Substitutions in a nanobody designed against DNA topoisomerase IV

The target was DNA topoisomerase IV from Flavobacteriaceae: MKKIILLFCAFAMASCYEAKHDCTDFKTGKFVSEVTINGVKKSTTSIRTDALVIETYEGKTDTATIRWVNDCEYILQKLHPKNMAEKQAISIRILTTLEKKYTFEFGIVGSDARQKGTATQIN

Starting nanobody (VHH), numbered sequentially: EVQLVESGGGLVQPGRSLTLSCAASGFTVSNNVMGWYRQAPGKQRELVAAIDGGGTYDADSVKGRFTISRDNAKNSIYLQMNSLRPEDTALYYCAAVDTTGDWRQYWGQGTQVTVSS

The two are predicted to dock like this:
């Protein structure tokens, strides 16, 4: 029993190491993201380039600049903020990666409030 | 096939102006996201200016000096570069995201701008 538990912990640590894929696989590409805000699921499609994220929702395009602060964290800022709330930058941190999917948390830079989402790279 | 062809680069003295042009074919520049990028030797490529349906953007490093514009009749975008400095020396690229079609980013081959005495 105790020897089996020690072997399981060793396998679990190796599995955790292998599950920590390189976040840099998601620097660019086409994505479908899902988040839940106030109990409502929101799904958006976007393209991420080296400097821009372009999202389309209900036929309208919304563009933000993207800046990576490390391999797993990036900052979005609206290209044309329409009010003071939109001038606030959004921090996104990738939490886990698996193949073409990642989970993330996001929030306004400087705020402790965080929400979670998932993203799938589709091209 | 989408193509972006830049032109208007050259050698200029500091303080002078240049206008870069980017002619697009295979997609329409109106209502799509277009941008000008530059890459100096040994540096990462950086966004200089962008235009979308909501208006224009220019990076802080060129704010007040560079202006992006669009001519839908010629299916082209432009970069007006004023008060050029030696640090503006770079290979300038036009790029586009076709948000009405395949949602891919396309690049031109670049035009060299050299600012030197």
């Amino acid at each position: 029993m105790k020897k089996i538990i020690l072997l399981f912990c060793a396998f679990a640590m190796a599995s955790c190491y292998e599950a920590k894929h390189d976040c840099t696989d998601f620097k660019t590409g086409k994505f479908v993201s899902e988040v839940t805000i106030n109990g409502v699921k929101k799904s958006t499609t976007s393209i991420r380039t080296d400097a821009l994220v372009i999202e389309t929702y209900e036929g309208k395009t919304d563009t933000a600049t993207i800046r990576w602060v490390n391999d797993c964290e990036y900052i979005l800022q609206k290209l044309h903020p329409k009010n003071m709330a939109e001038k606030q930058a959004i921090s996104i941190r990738i939490l886990t990666t698996l193949e073409k999917k990642y989970t993330f948390e996001f929030g306004i830079v400087g705020s402790d409030a965080r929400q979670k989402g998932t993203a799938t790279q589709i091209n | 096939e989408v193509q972006l062809v830049e032109s208007g680069g050259g050698l200029v003295q500091p303080g002078r102006s240049l206008t870069l042009s980017c002619a697009a074919s295979g997609f329409t520049v109106s209502n799509n996201v277009m941008g000008w990028y530059r890459q100096a030797p040994g540096k990462q490529r950086e966004l200089v200016a962008a235009i979308d349906g909501g208006g224009t953007y220019d990076a802080d490093s060129v704010k007040g000096r560079f202006t992006i514009s669009r001519d839908n009749a010629k299916n082209s975008i432009y970069l007006q570069m004023n008060s050029l400095r030696p640090e503006d020396t770079a290979l300038y690229y036009c790029a586009a995201v076709d948000t009405t079609g395949d949602w891919r980013q396309y690049w031109g081959q670049g035009t060299q701008v050299t600012v030197s005495s």

None of these binders was made or assayed; all structures and effects on binding were computed.

The first variant carried V33I and V97S. Val33 in CDR1 lay against target Ile54, and Val97 in CDR3 against target Ile47 and Ile54. The modelled interface deteriorated sharply, and no reliable binding mode emerged. Serine probably left the isoleucines without a hydrophobic partner, although crowding at position 33 could also have contributed.

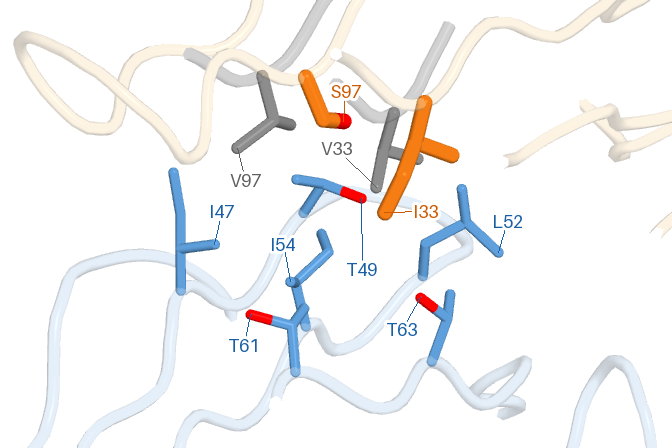
V33I and V97S, with old side chains in gray, new ones in orange, and target Ile47, Thr49, Leu52, Ile54, Thr61 and Thr63 in blue. In every panel, a dashed line is a polar contact in that particular model; the discussion ignores those that don't recur across predictions.

V97I enlarged the valine facing target Ile47 and Ile54. Predicted binding was essentially unchanged, and the starting design remained the template. Ile97 additionally reached target Thr49 and Leu52, and binder Thr99 met target Ile54, but the extra packing brought no evident benefit.

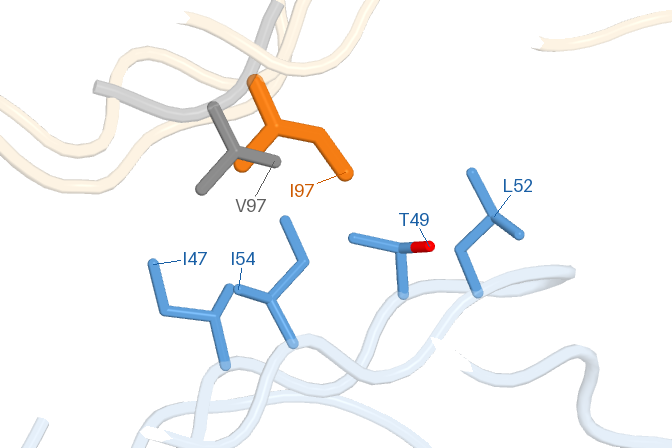
V97I beside target Ile47, Thr49, Leu52 and Ile54.

G55A and T56A altered CDR2, where Gly55 made a backbone hydrogen bond to target His80 and Thr56 grazed the same residue. The pair was predicted to weaken binding greatly. The nanobody could not be placed with confidence, perhaps because the loop needed a backbone conformation that glycine adopts most easily.

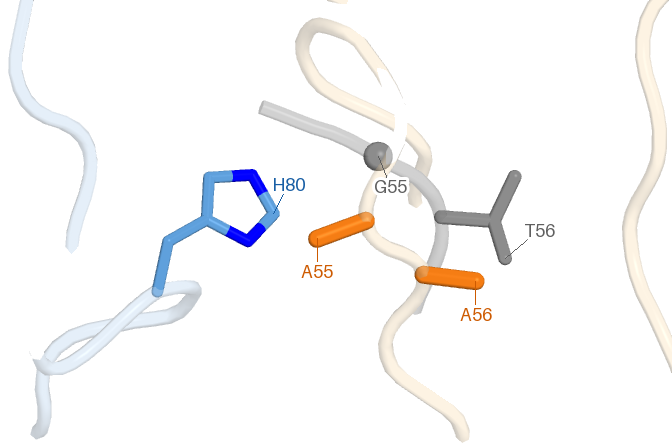
G55A and T56A near target His80.

V97L placed leucine where valine touched target Ile47 and Ile54. This was expected to hurt severely, leaving no dependable model of the complex. Since the equally large isoleucine had been tolerated, shape probably mattered: valine and isoleucine branch at the β-carbon, whereas leucine branches farther out.

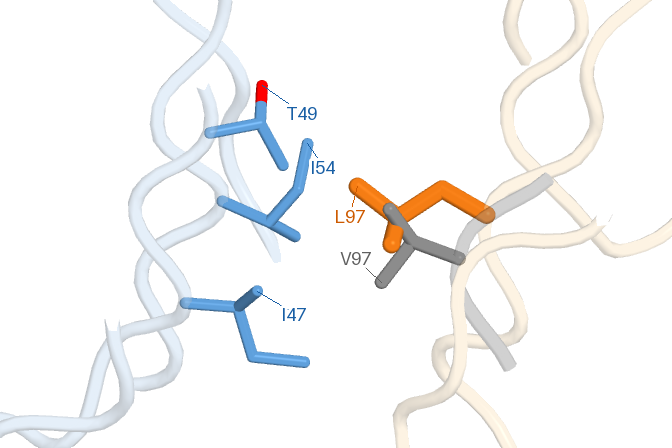
V97L with target Ile47, Thr49 and Ile54.

S30G was then combined with V97I. Ser30 in CDR1 had no persistent target contact, while Val97 rested on target Ile47 and Ile54. The modelled interface improved, and this variant became the template. Ile97 contacted target Thr49 and Ile54, binder Thr99 gained target Ile54, and binder Trp103 lost target Thr56. Because V97I alone had been neutral, S30G apparently made the difference, by itself or with Ile97. Gly30 formed no lasting contact, suggesting an indirect effect on loop shape.

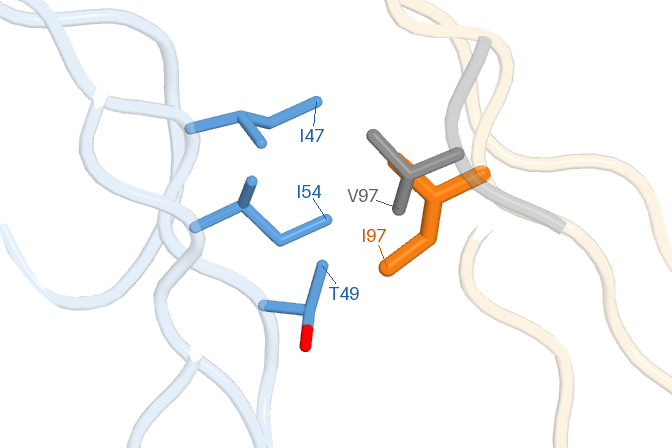
V97I against target Ile47, Thr49 and Ile54.

D52R and G54T replaced Asp52, which hydrogen-bonded to target Thr63 and His80, and Gly54, which brushed that histidine. A large loss of binding was predicted, with no trustworthy orientation on the target. A long, positive arginine probably could not reproduce the bonds of a short carboxylate, though the threonine may have shared responsibility.

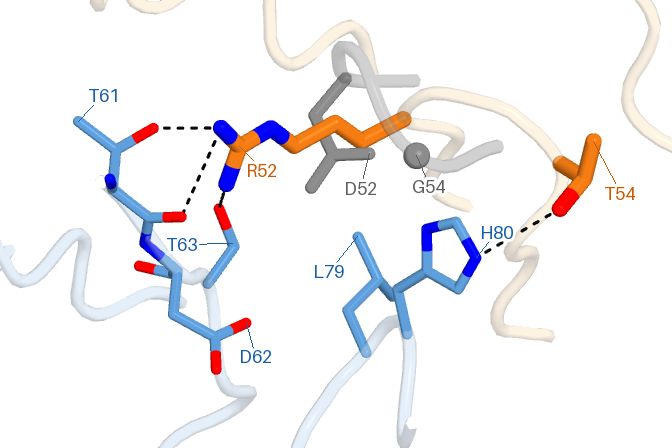
D52R and G54T near target Thr61, Asp62, Thr63, Leu79 and His80.

In the variant with D52E and Y57Q, the residues exchanged were Asp52, bonded to target Thr63 and His80, and Tyr57, packed against target Thr65 and Leu79. The modelled interface deteriorated markedly, and its geometry became uncertain. Keeping the negative charge was insufficient here; glutamate's extra length, the missing aromatic ring or both could account for this.

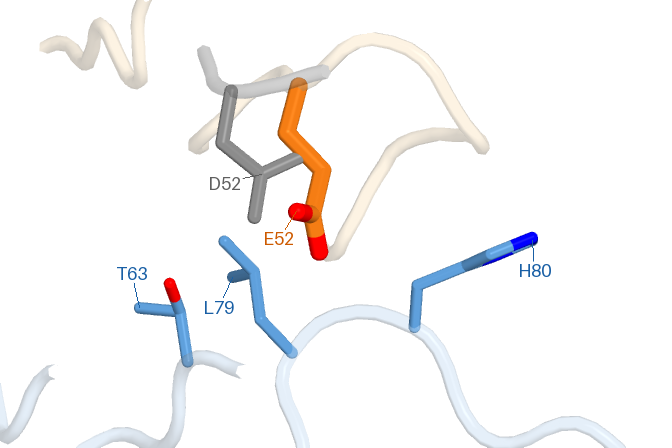
D52E with target Thr63, Leu79 and His80.

N32K changed a CDR1 asparagine that made no consistent contact with the target. It was predicted to strengthen binding and was carried forward. Lys32 had no stable partner on the target either, so the contacts did not explain the gain.

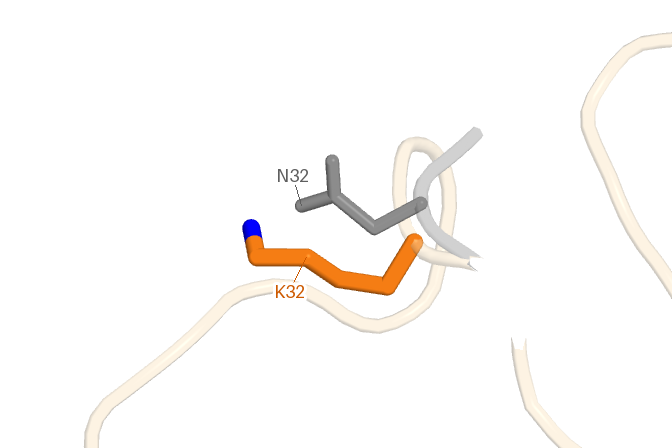
N32K, with no target residue near enough to be drawn.

G54R and G55K exchanged both glycines beside target His80, the first touching it lightly and the second bonding to it through the backbone. Together they were expected to hurt badly. No convincing complex was obtained, possibly because two long, positive side chains crowded or reshaped the turn.

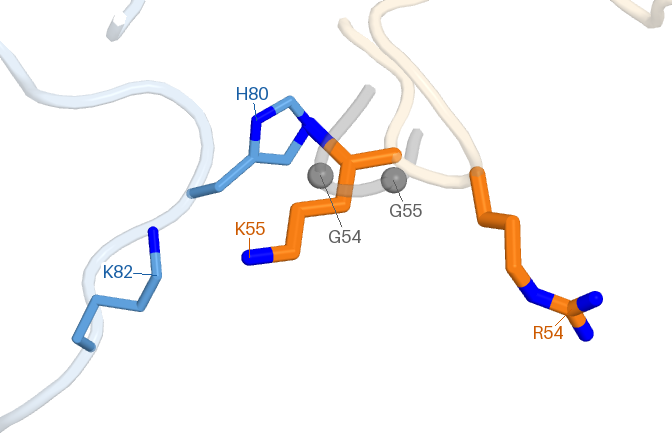
G54R and G55K beside target His80 and Lys82.

G55S and I97S put serine in place of Gly55, the backbone partner of target His80, and Ile97, which now touched target Thr49, Leu52 and Ile54. Binding was predicted to weaken greatly, and the nanobody's placement was unresolved. Lost hydrophobic packing and a strained turn were both plausible causes.

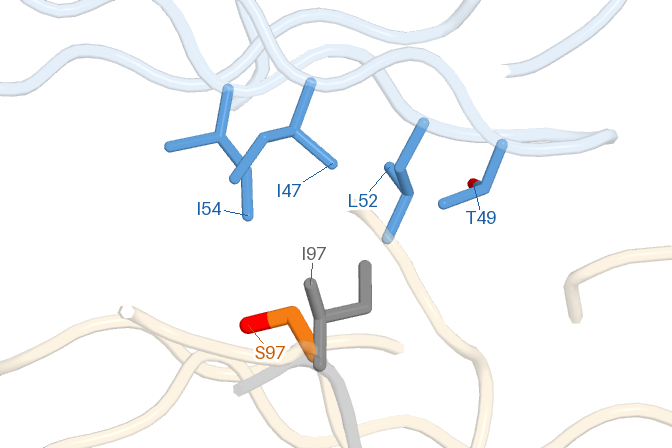
I97S, with the variant overlaid on the earlier design's pose, beside target Ile47, Thr49, Leu52 and Ile54.

D52S was paired with T56S. In the template, Asp52 bonded to target Thr63 and His80, and Thr56 made a backbone hydrogen bond to the same histidine. The modelled interface deteriorated. Ser52 only skimmed target Thr63 and Leu79, and Ser56 only the leucine, so the lost hydrogen bonds were the likely cause.

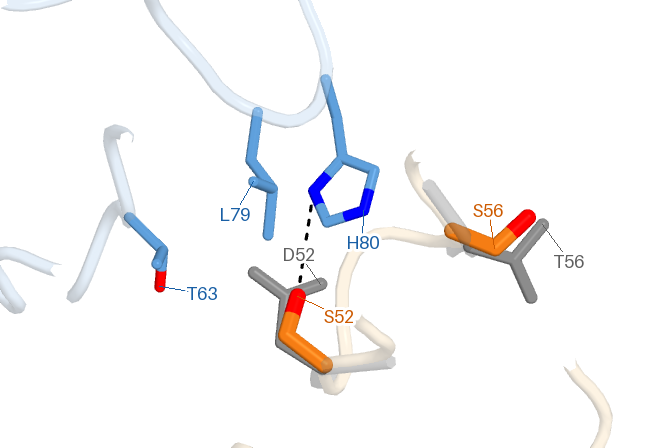
D52S and T56S near target Thr63, Leu79 and His80.

G55N and T99M affected Gly55, with its backbone bond to target His80, and Thr99, which lay on target Ile47 and Ile54. This combination was expected to hurt substantially and gave no well-defined binding mode. As with the other Gly55 replacements, a disturbed turn was possible, but its effect could not be separated from that of the accompanying substitution.

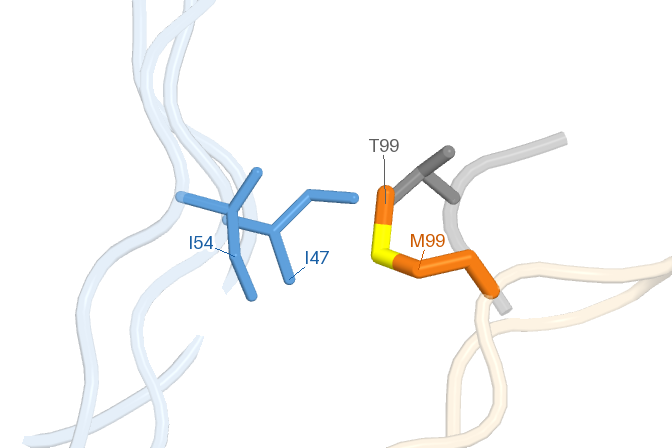
T99M beside target Ile47 and Ile54.

G54S and Q105L changed Gly54, in marginal contact with target His80, and Gln105 of CDR3, which rested against target Thr49. The pair was predicted to strengthen binding, and both entered the template. Ser54 packed against the histidine and Leu105 kept the threonine contact, although binder Gly101 lost a backbone hydrogen bond to target Lys30. Closer packing by serine or a better match between leucine and the threonine methyl group may have helped; neither was tested alone.

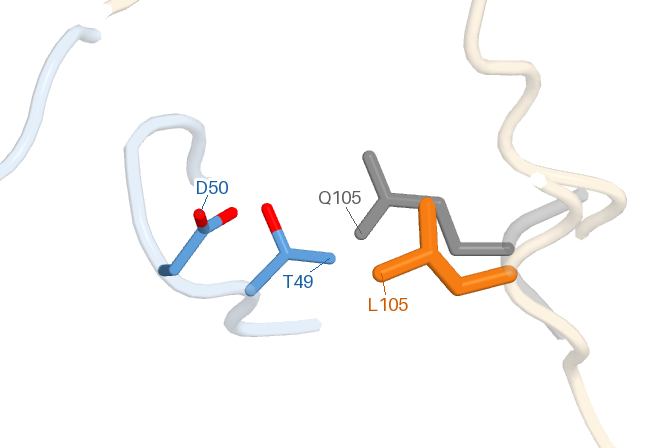
Q105L with target Thr49 and Asp50.

W103Y replaced the CDR3 tryptophan that covered target Gly29, Lys30 and Ile47. The modelled interface deteriorated severely, and the complex could not be reliably positioned. Tyrosine's single ring probably could not span the surface that the indole had covered.

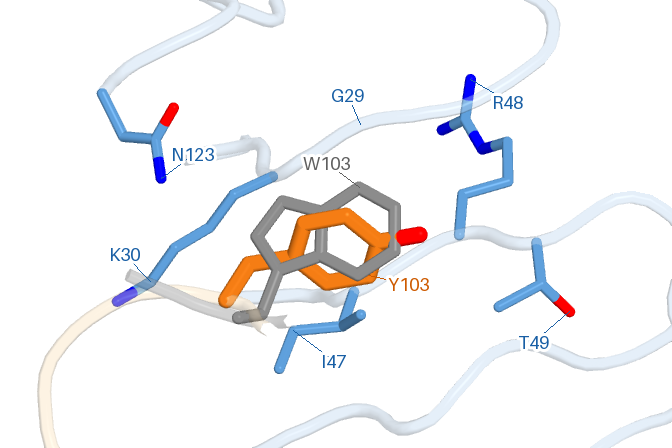
W103Y among target Gly29, Lys30, Ile47, Arg48, Thr49 and Asn123.

A50W introduced tryptophan where a CDR2 alanine just reached target Leu52 and Leu79. Predicted binding weakened considerably. Trp50 packed against both and against target Thr63, to which it also hydrogen-bonded, but the nanobody shifted. Binder Leu47, Gly55 and Tyr57 lost their respective contacts with target Ala51, His80 and Thr65. Despite new hydrogen bonds from binder Asp52 and Gly53, the former came near the like-charged target Asp62. The bulky ring seemed to gain contacts by displacing more useful ones.

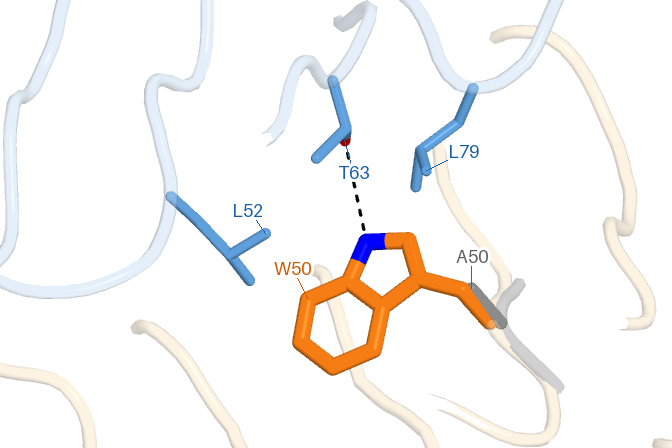
A50W, with the old binder overlaid on the new pose, beside target Leu52, Thr63 and Leu79.

T99L altered a threonine that, in this template, touched target Ile47. The substitution was expected to hurt greatly. Leu99 reached both target Ile47 and Ile54, so the contacts offered no explanation; threonine may have been better suited to the conformation of CDR3.

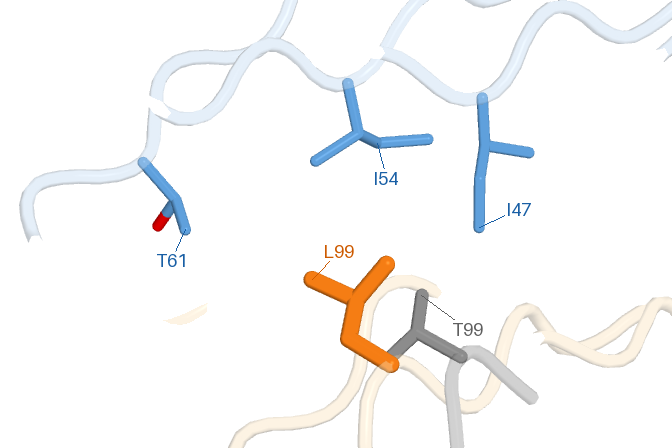
T99L near target Ile47, Ile54 and Thr61.

D52S, on its own, replaced the aspartate bonded to target Thr63 and His80. It was predicted to weaken binding sharply, and no credible arrangement of the complex remained. This isolated the importance of Asp52, whose hydrogen bonds a shorter, uncharged serine probably could not maintain.

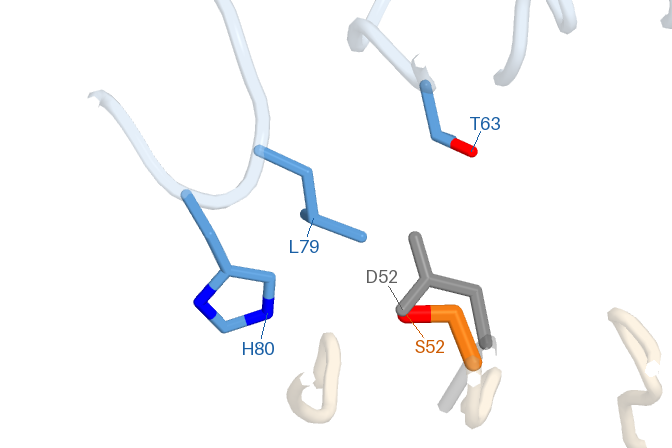
D52S with target Thr63, Leu79 and His80.

The best design carried S30G, N32K, G54S, V97I and Q105L, and its interface was modelled confidently and much improved over the start: EVQLVESGGGLVQPGRSLTLSCAASGFTVGNKVMGWYRQAPGKQRELVAAIDGSGTYDADSVKGRFTISRDNAKNSIYLQMNSLRPEDTALYYCAAIDTTGDWRLYWGQGTQVTVSS

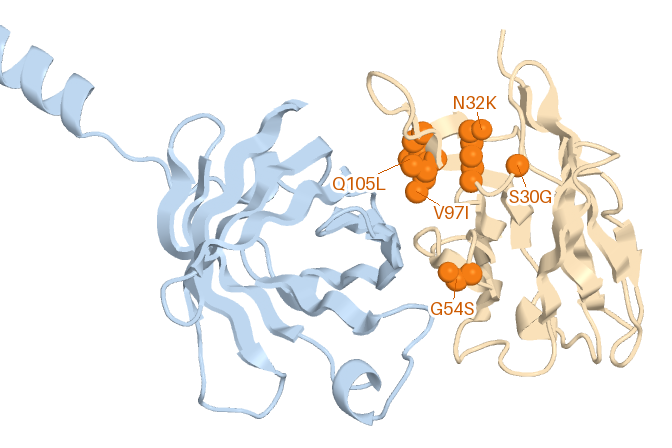
The final complex, with the target in pale blue, the binder in pale orange and side chains that differ from the start as orange spheres.

Overall, the predictions favored a binder that combined close-fitting hydrophobic packing on the target's strands with hydrogen bonds around its His80 loop. On the packing side, position 97 suited a β-branched hydrophobic residue facing target Thr49, Leu52 and Ile54. Tryptophan was preferred at 103, over target Gly29, Lys30 and Ile47, and threonine at 99, beside that isoleucine. Binder Val33, Leu47 and Leu105 extended this surface, although their individual contributions were not established.

Around target His80, the predictions favored aspartate at binder position 52 and, on the evidence of paired substitutions, a small residue at 54, glycine at 55 and tyrosine at 57 against target Thr65 and Leu79. Binder Gly30 and Lys32 appeared to help without steady contact. Changes expected to hurt included leucine at 97 or 99, tyrosine at 103, tryptophan at 50 and every variant that replaced Asp52 or Gly55. Added bulk or extra contacts alone did not ensure stronger predicted binding.